Interviewer: How does a minibinder grip a site made largely of loops, rich in proline and glycine, with aromatic and polar groups mixed in? That is the problem this bacterial phosphatidylethanolamine-binding protein poses.

The target is: MQLKSHRFDHNSEIPRRYSQEGENLSPALEWTGVPAGTQELALIVDDPDAPGAEPWVHWVLYSLSPSNHSLPEGVPHRDHLADPKGARQGINSGNQIGYAGPMPPVGHGSHRYFFKLYALDTKLNLKPGMSKTALLKAMKGHVLADAELMGRYRRG

The starting binder is: MSLEEKVEVAKEKLREVVRLNLPELFEGAEYSAELGEGESPGSRRAVLRIKSPKENVDDEIPIEIPDEEEALKALYKGIYQYIYKKQQMH

The predicted pose of the binder on its target:
């Protein structure tokens, strides 16, 4: 399974458009190689380089159909999505639904933002608004495959 | 550079980082720094302080310095941890 974006390569800079300094839009994503037997896809985006004790969670998305192979740019900040149909979003570390773009402290250097896609062997049936921790707990023992895309962002 | 000089450099770094990241707090803020003994033998500890009566802020930033050669690294880490806490409260 592979995860990519047409807007930045793995280990490259995330465009300002997808940061809180710009338009704060989620980047369009696409993936290939979803395993047979997949019942649900989940996505977690976090920044382990945030100065706090835990990674800063930028996006939690789940209940994505295995027949989906992409996410559009600018996924709305809603707990239920019409596109992709039936997908649900959780809370980020800012306690808001959906995607929050990079906003590292000015002068702290480059932060790494990890987009991680998980293929699951079951439907989790999770409510909207779940945290990363709650999603990881529900996925335990159900992960068939995962894929990673990493982008960098700095200010100053 | 002495440890005392490194702590003064860190105080000026705190002022600059606040100006860039917390501009409302920056206006009218006062900065101080104190250097003392650390928790372990041979280690040192700095306390950076930022006061803004206008913003109702009186914050201390205690920073352990286990190695004087690495003092600026420890001080800058503590400064950015402080900024992170402030931004998360907004």
């Amino acid at each position: 399974m592979q995860l990519k974006s047409h807007r930045f390569d793995h280990n490259s800079e995330i465009p300002r458009r997808y940061s809180q300094e710009g338009e704060n839009l989620s980047p369009a994503l696409e993936w290939t190689g979803v395993p047979a037997g997949t019942q649900e896809l989940a996505l977690i985006v976090d920044d382990p380089d945030a100065p706090g004790a835990e990674p800063w969670v930028h996006w939690v998305l789940y209940s994505l159909s295995p027949s989906n192979h992409s996410l559009p740019e600018g996924v709305p900040h809603r707990d239920h999505l019409a596109d992709p149909k039936g997908a649900r979003q959780g809370i980020n570390s800012g306690n808001q639904i959906g995607y929050a773009g990079p906003m590292p402290p000015v002068g702290h250097g480059s932060h790494r933002y990890f987009f991680k896609l998980y293929a699951l062997d079951t439907k989790l049936n999770l409510k909207p608004g779940m945290s990363k921790t709650a999603l990881l707990k529900a996925m335990k023992g159900h992960v068939l495959a995962d894929a990673e895309l990493m982008g960098r962002y700095r200010r100053g | 550079m002495s440890l005392e000089e490194k702590v003064e450099v860190a105080k000026e770094k705190l002022r600059e980082v606040v100006r860039l990241n917390l501009p409302e707090l920056f206006e009218g803020a006062e900065y101080s720094a104190e250097l003392g003994e650390g928790e372990s033998p041979g280690s040192r500890r700095a306390v950076l302080r930022i006061k803004s009566p206008k913003e109702n802020v009186d914050d201390e930033i205690p920073i352990e310095i286990p190695d004087e050669e690495e003092a600026l690294k420890a001080l800058y880490k503590g400064i950015y941890q402080y900024i992170y806490k402030k931004q998360q409260m907004h």

Designer: All the structures and binding changes here are computed, not measured. Each variant is compared with the parent sequence, the best design so far.

Interviewer: In the binder's first helix, Asn21 touches target Pro105 and Val106, hydrogen-bonding to the latter's backbone. Is asparagine 21 to leucine enhancing, neutral or detrimental?

Designer: Detrimental, in the prediction. No reliable pose emerges, perhaps because leucine's side chain cannot make that bond.

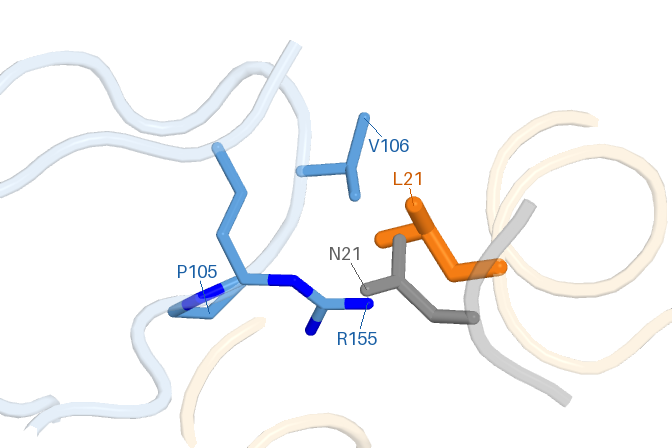
Asparagine 21 to leucine, with the old side chain gray, the new orange, and target Pro105, Val106 and Arg155 blue. Throughout, dashed lines are the polar contacts of just the one model drawn; some don't hold up in repeat predictions, and the text doesn't count them.

Interviewer: Neighbouring Leu20 rests against target Val106. Does leucine 20 to arginine bind worse than the parent sequence?

Designer: No, it is predicted to be equivalent, and is not kept. Arginine still meets Val106, probably through its hydrocarbon stem.

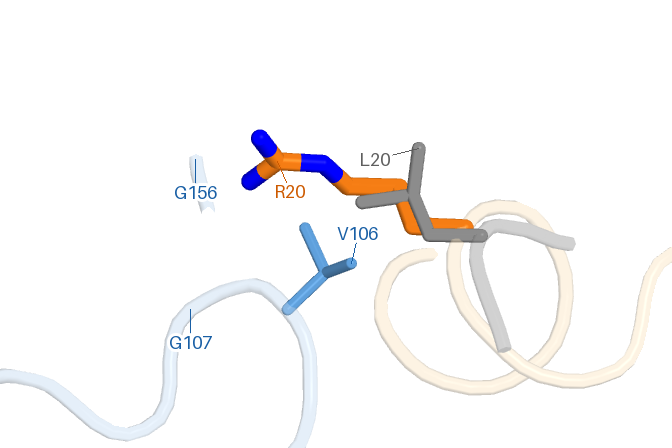
Leucine 20 to arginine, near target Val106 and Gly107.

Interviewer: On the binder's second helix, Tyr84 contacts target Ala50, Pro51, Gly52 and Trp56. Would tyrosine 84 to glutamate leave binding unaffected?

Designer: Yes, essentially, as modelled, so tyrosine stays. Glutamate touches Pro51 and hydrogen-bonds to the Gly52 backbone, which may offset the lost ring.

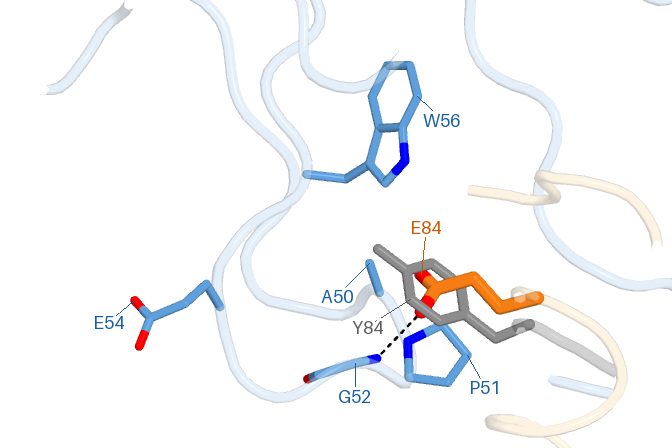
Tyrosine 84 to glutamate, near target Pro51, Gly52 and Trp56.

Interviewer: How would you classify leucine 20 to isoleucine with glutamine 81 to tyrosine? The originals touch target Val106 and Pro51, respectively.

Designer: Detrimental to predicted binding, with no dependable pose. Either new shape might fit poorly, but their effects cannot be separated.

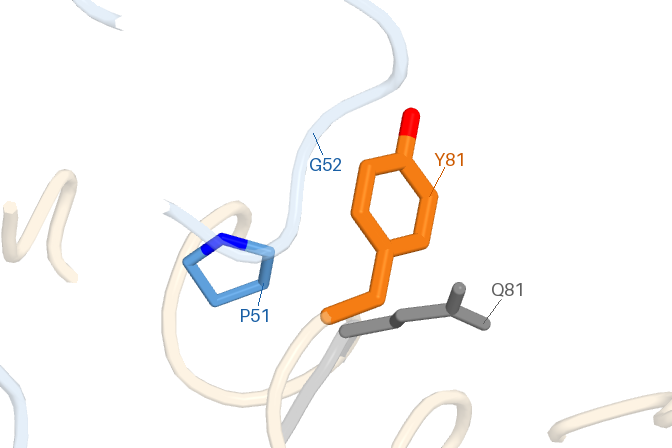
Glutamine 81 to tyrosine, near target Pro51 and Gly52.

Interviewer: Binder Tyr80 lies against target Pro105, Gly107 and His108, hydrogen-bonding to the Gly107 backbone. Is tyrosine 80 to phenylalanine, with tyrosine 84 to isoleucine beside target Trp56, worse?

Designer: Yes, it is computed to be worse, and its placement is uncertain. Both hydroxyls and one ring disappear, and any could matter.

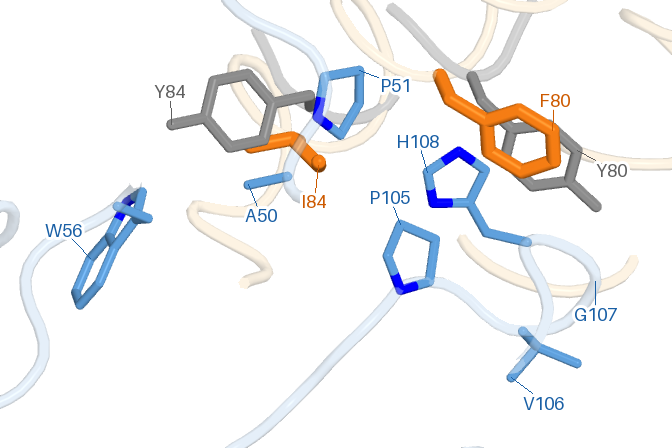
Tyrosine 80 to phenylalanine and tyrosine 84 to isoleucine, near target Trp56, Pro105 and Gly107.

Interviewer: Met89, in a binder loop, has no lasting target contact. Would methionine 89 to glutamate leave binding unaffected?

Designer: No, predicted binding rises, and this becomes the parent sequence. Glutamate makes no lasting contact either, but the binder shifts, its Tyr84 trading target Gly52 for Pro105. The contacts don't clearly explain the gain.

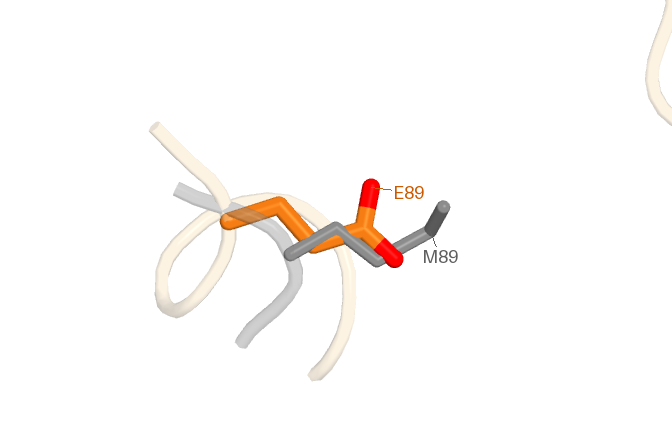
Methionine 89 to glutamate, with no target residue close enough to draw.

Interviewer: Both binder tyrosines now touch target Pro51 and Pro105. How do you classify tyrosine 80 to isoleucine with tyrosine 84 to alanine?

Designer: Strongly detrimental in the prediction, with no settled pose. Losing both rings probably removes much of the packing against those prolines.

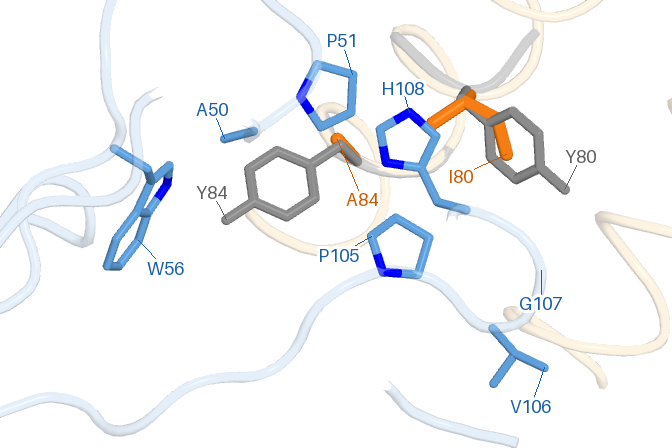
Tyrosine 80 to isoleucine and tyrosine 84 to alanine, laid onto the earlier pose near target Pro51 and Pro105.

Interviewer: Binder Gln87, on the second helix, grazes target Met103, Pro105 and Arg155. Is glutamine 87 to asparagine worse?

Designer: Yes, modelled binding is weaker. Only a faint Arg155 contact remains, suggesting the shorter amide lacks reach in this pose.

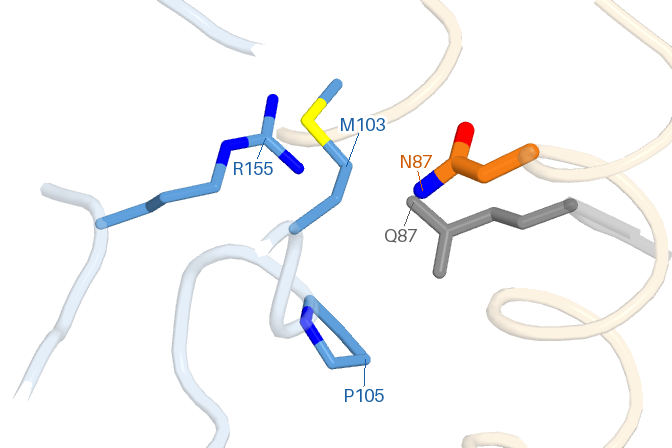
Glutamine 87 to asparagine, near target Met103, Pro105 and Arg155.

Interviewer: Would asparagine 21 to aspartate with tyrosine 84 to arginine leave binding unaffected? The originals meet target Val106 and Trp56, respectively.

Designer: No, predicted binding drops sharply, leaving no trustworthy pose. Aspartate lacks asparagine's hydrogen-bond donor, and arginine brings charge to a largely nonpolar patch. Either could contribute.

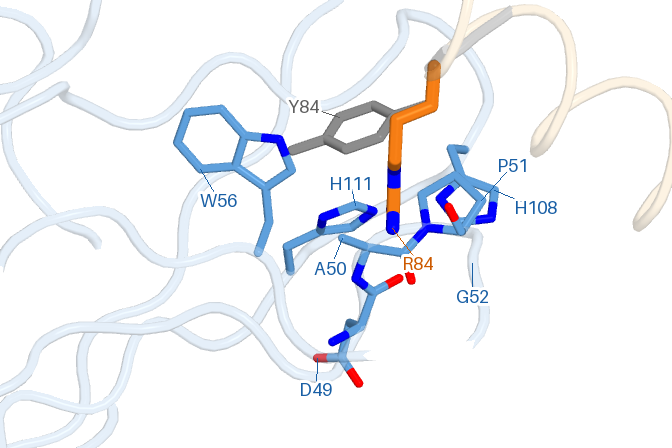
Tyrosine 84 to arginine, laid onto the earlier pose near target Pro51 and Trp56.

Interviewer: How do you classify tyrosine 80 to valine alone, where the ring lies along target Pro105, Gly107 and His108?

Designer: Strongly detrimental, as computed, without a reliable pose. Valine is probably too short to cover that loop, and has no hydroxyl for its backbone.

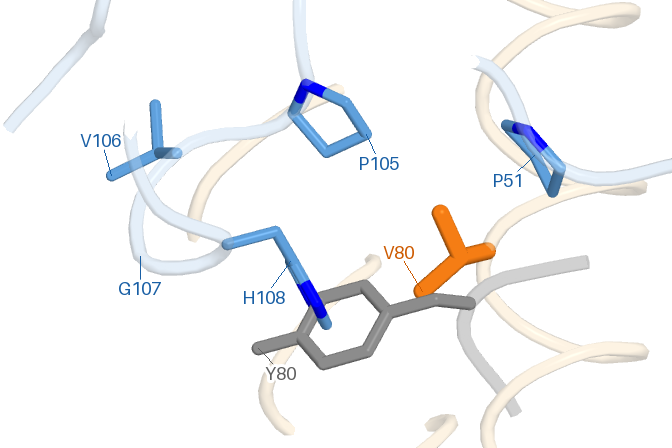
Tyrosine 80 to valine, near target Pro105, Gly107 and His108.

Interviewer: Binder Gln88 leans on target Trp56. Is glutamine 88 to glycine worse?

Designer: Yes, far worse in the prediction, with no clear placement. Glycine removes the side chain and may also loosen the second helix.

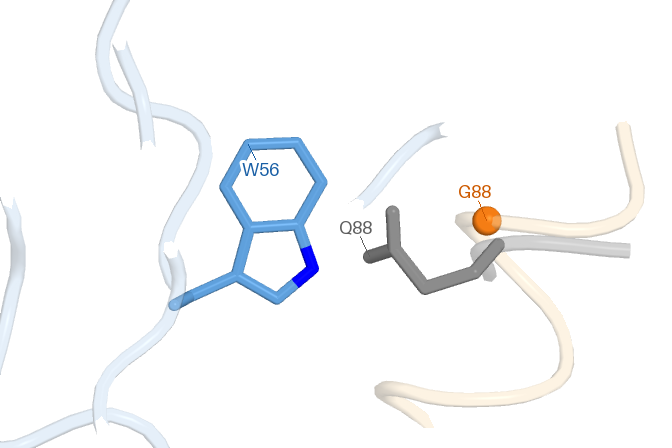
Glutamine 88 to glycine, near target Trp56.

Interviewer: Would tyrosine 84 to arginine alone leave binding unaffected? The ring contacts target Ala50, Pro51, Trp56 and Pro105.

Designer: No, expected binding falls steeply, and the pose is unresolved. Glutamate is tolerated in the starting design, so positive charge or length may matter more than losing the ring, though the parent sequences differ.

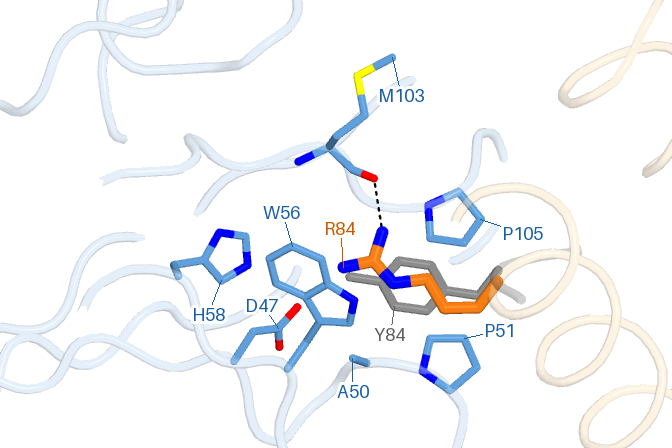
Tyrosine 84 to arginine, near target Asp47, Trp56 and His58.

Interviewer: How do you classify glutamine 81 to lysine with glutamine 88 to asparagine? The glutamines touch target Pro51 and Trp56, respectively.

Designer: Enhancing, by prediction, and both carry forward. Lys81 contacts target Pro51 and Gly52. Asn88 keeps Trp56 and hydrogen-bonds to target Gln20 and the Met103 backbone. Binder Tyr84 gains a hydrogen bond to target Asp47 and contact with His111, while binder Gln87 bonds to target Arg155. The helix may sit more snugly, but neither change can take sole credit.

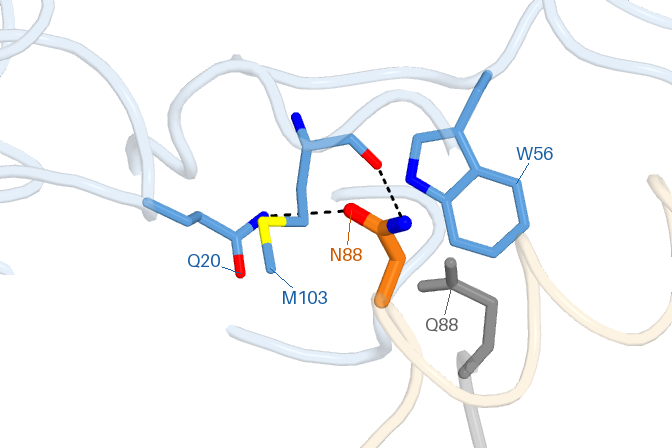
Glutamine 88 to asparagine, near target Gln20, Trp56 and Met103.

Interviewer: With those contacts in place, is lysine 81 to phenylalanine plus asparagine 88 to glycine worse?

Designer: Yes, predicted binding is far weaker, with no convincing pose. Losing asparagine's hydrogen bonds is a plausible cause, and glycine fares badly here earlier too, but phenylalanine may contribute.

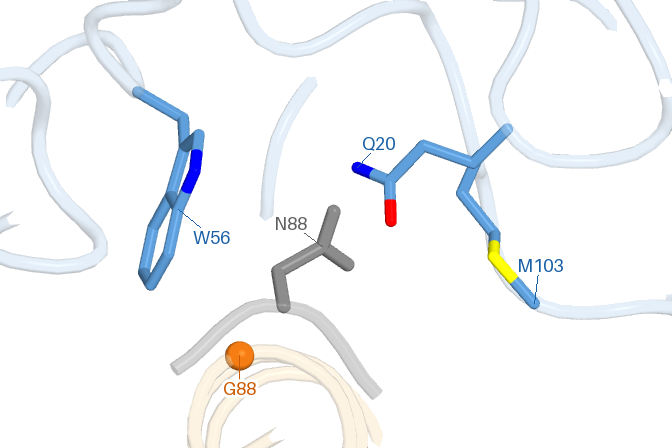
Asparagine 88 to glycine, near target Gln20, Trp56 and Met103.

Interviewer: Binder Gln87 now touches target Met103 and bonds to Arg155. Would glutamine 87 to asparagine leave binding unaffected here?

Designer: No, computed binding rises, and the change is kept. Asn87 touches Met103 and hydrogen-bonds to its backbone. Binder His90 swaps hydrogen bonds with target Gly94 and Gln96 for one with Gln20. The changes at 81 and 88 probably bring the shorter amide within reach, reversing its earlier effect.

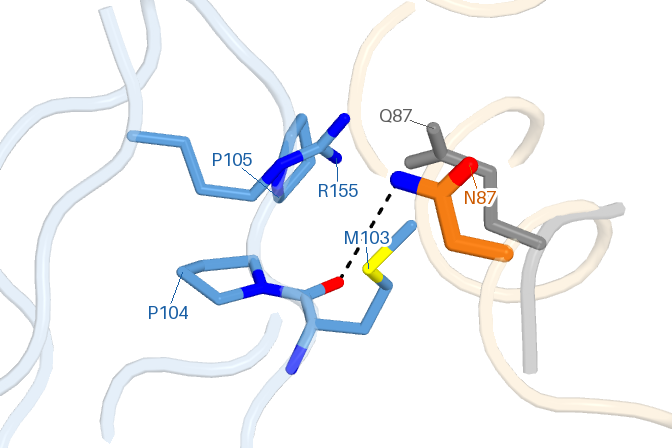
Glutamine 87 to asparagine, near target Met103, Pro104 and Arg155.

Interviewer: Binder Tyr80 still lines the target loop and bonds to its Gly107 backbone. How do you classify tyrosine 80 to asparagine?

Designer: Strongly detrimental, as modelled. Asparagine touches and hydrogen-bonds to target His108 only. Binder Leu20 loses target Val106, and the binder's Asn87 and His90 lose their bonds to Met103 and Gln20. The tyrosine seems to steady the wider interface.

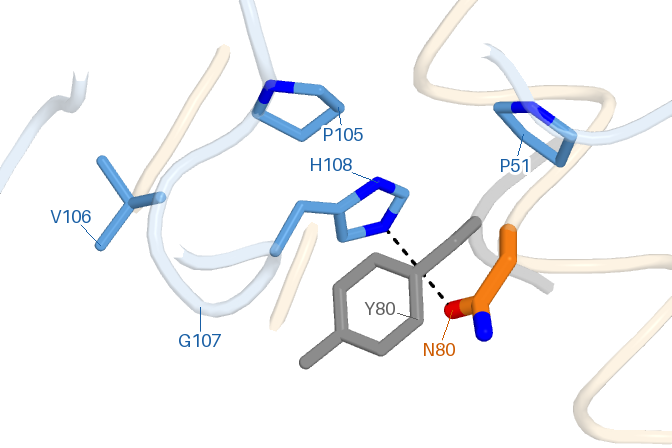
Tyrosine 80 to asparagine, near target Pro105, Gly107 and His108.

Interviewer: Which design is best overall?

Designer: The one combining glutamine 81 to lysine, glutamine 87 to asparagine, glutamine 88 to asparagine and methionine 89 to glutamate. It is predicted to bind far better than the start, with a confidently modelled interface.

Its sequence is: MSLEEKVEVAKEKLREVVRLNLPELFEGAEYSAELGEGESPGSRRAVLRIKSPKENVDDEIPIEIPDEEEALKALYKGIYKYIYKKNNEH

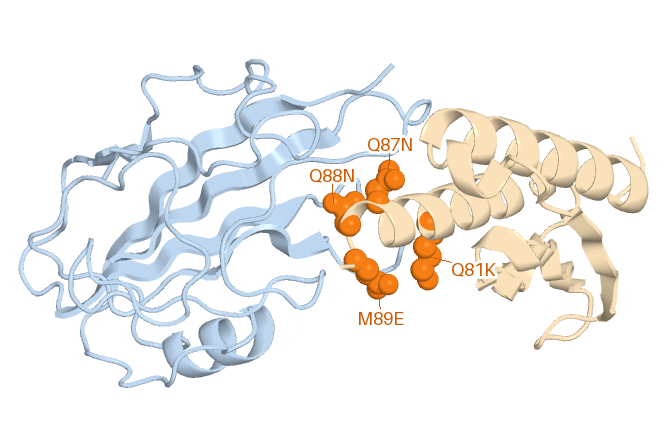
The final complex, with the target pale blue, the binder pale orange and side chains differing from the start as orange spheres.

Interviewer: So what does this target want from a binder?

Designer: The predictions favor two tyrosines on one helix face, each offering a ring for packing and a hydroxyl for hydrogen bonding. Tyr80 covers target Pro105, Gly107 and His108. Tyr84 sits among target Pro51, Trp56 and Pro105, bonding to Asp47 and His58.

Around them, they favor short amides that bond to the target's loop backbone: Asn21 to Val106, and Asn87 and Asn88 to Met103, though Asn87 helps only once Lys81 and Asn88 are present. Binder position 20 accepts leucine or arginine against target Val106, and Lys81 suits target Pro51 and Gly52. Binder Glu89, which ends up touching target Trp56, is favored for unclear reasons.

They disfavor small side chains at binder position 80, arginine at 84, glycine at 88 and leucine at 21.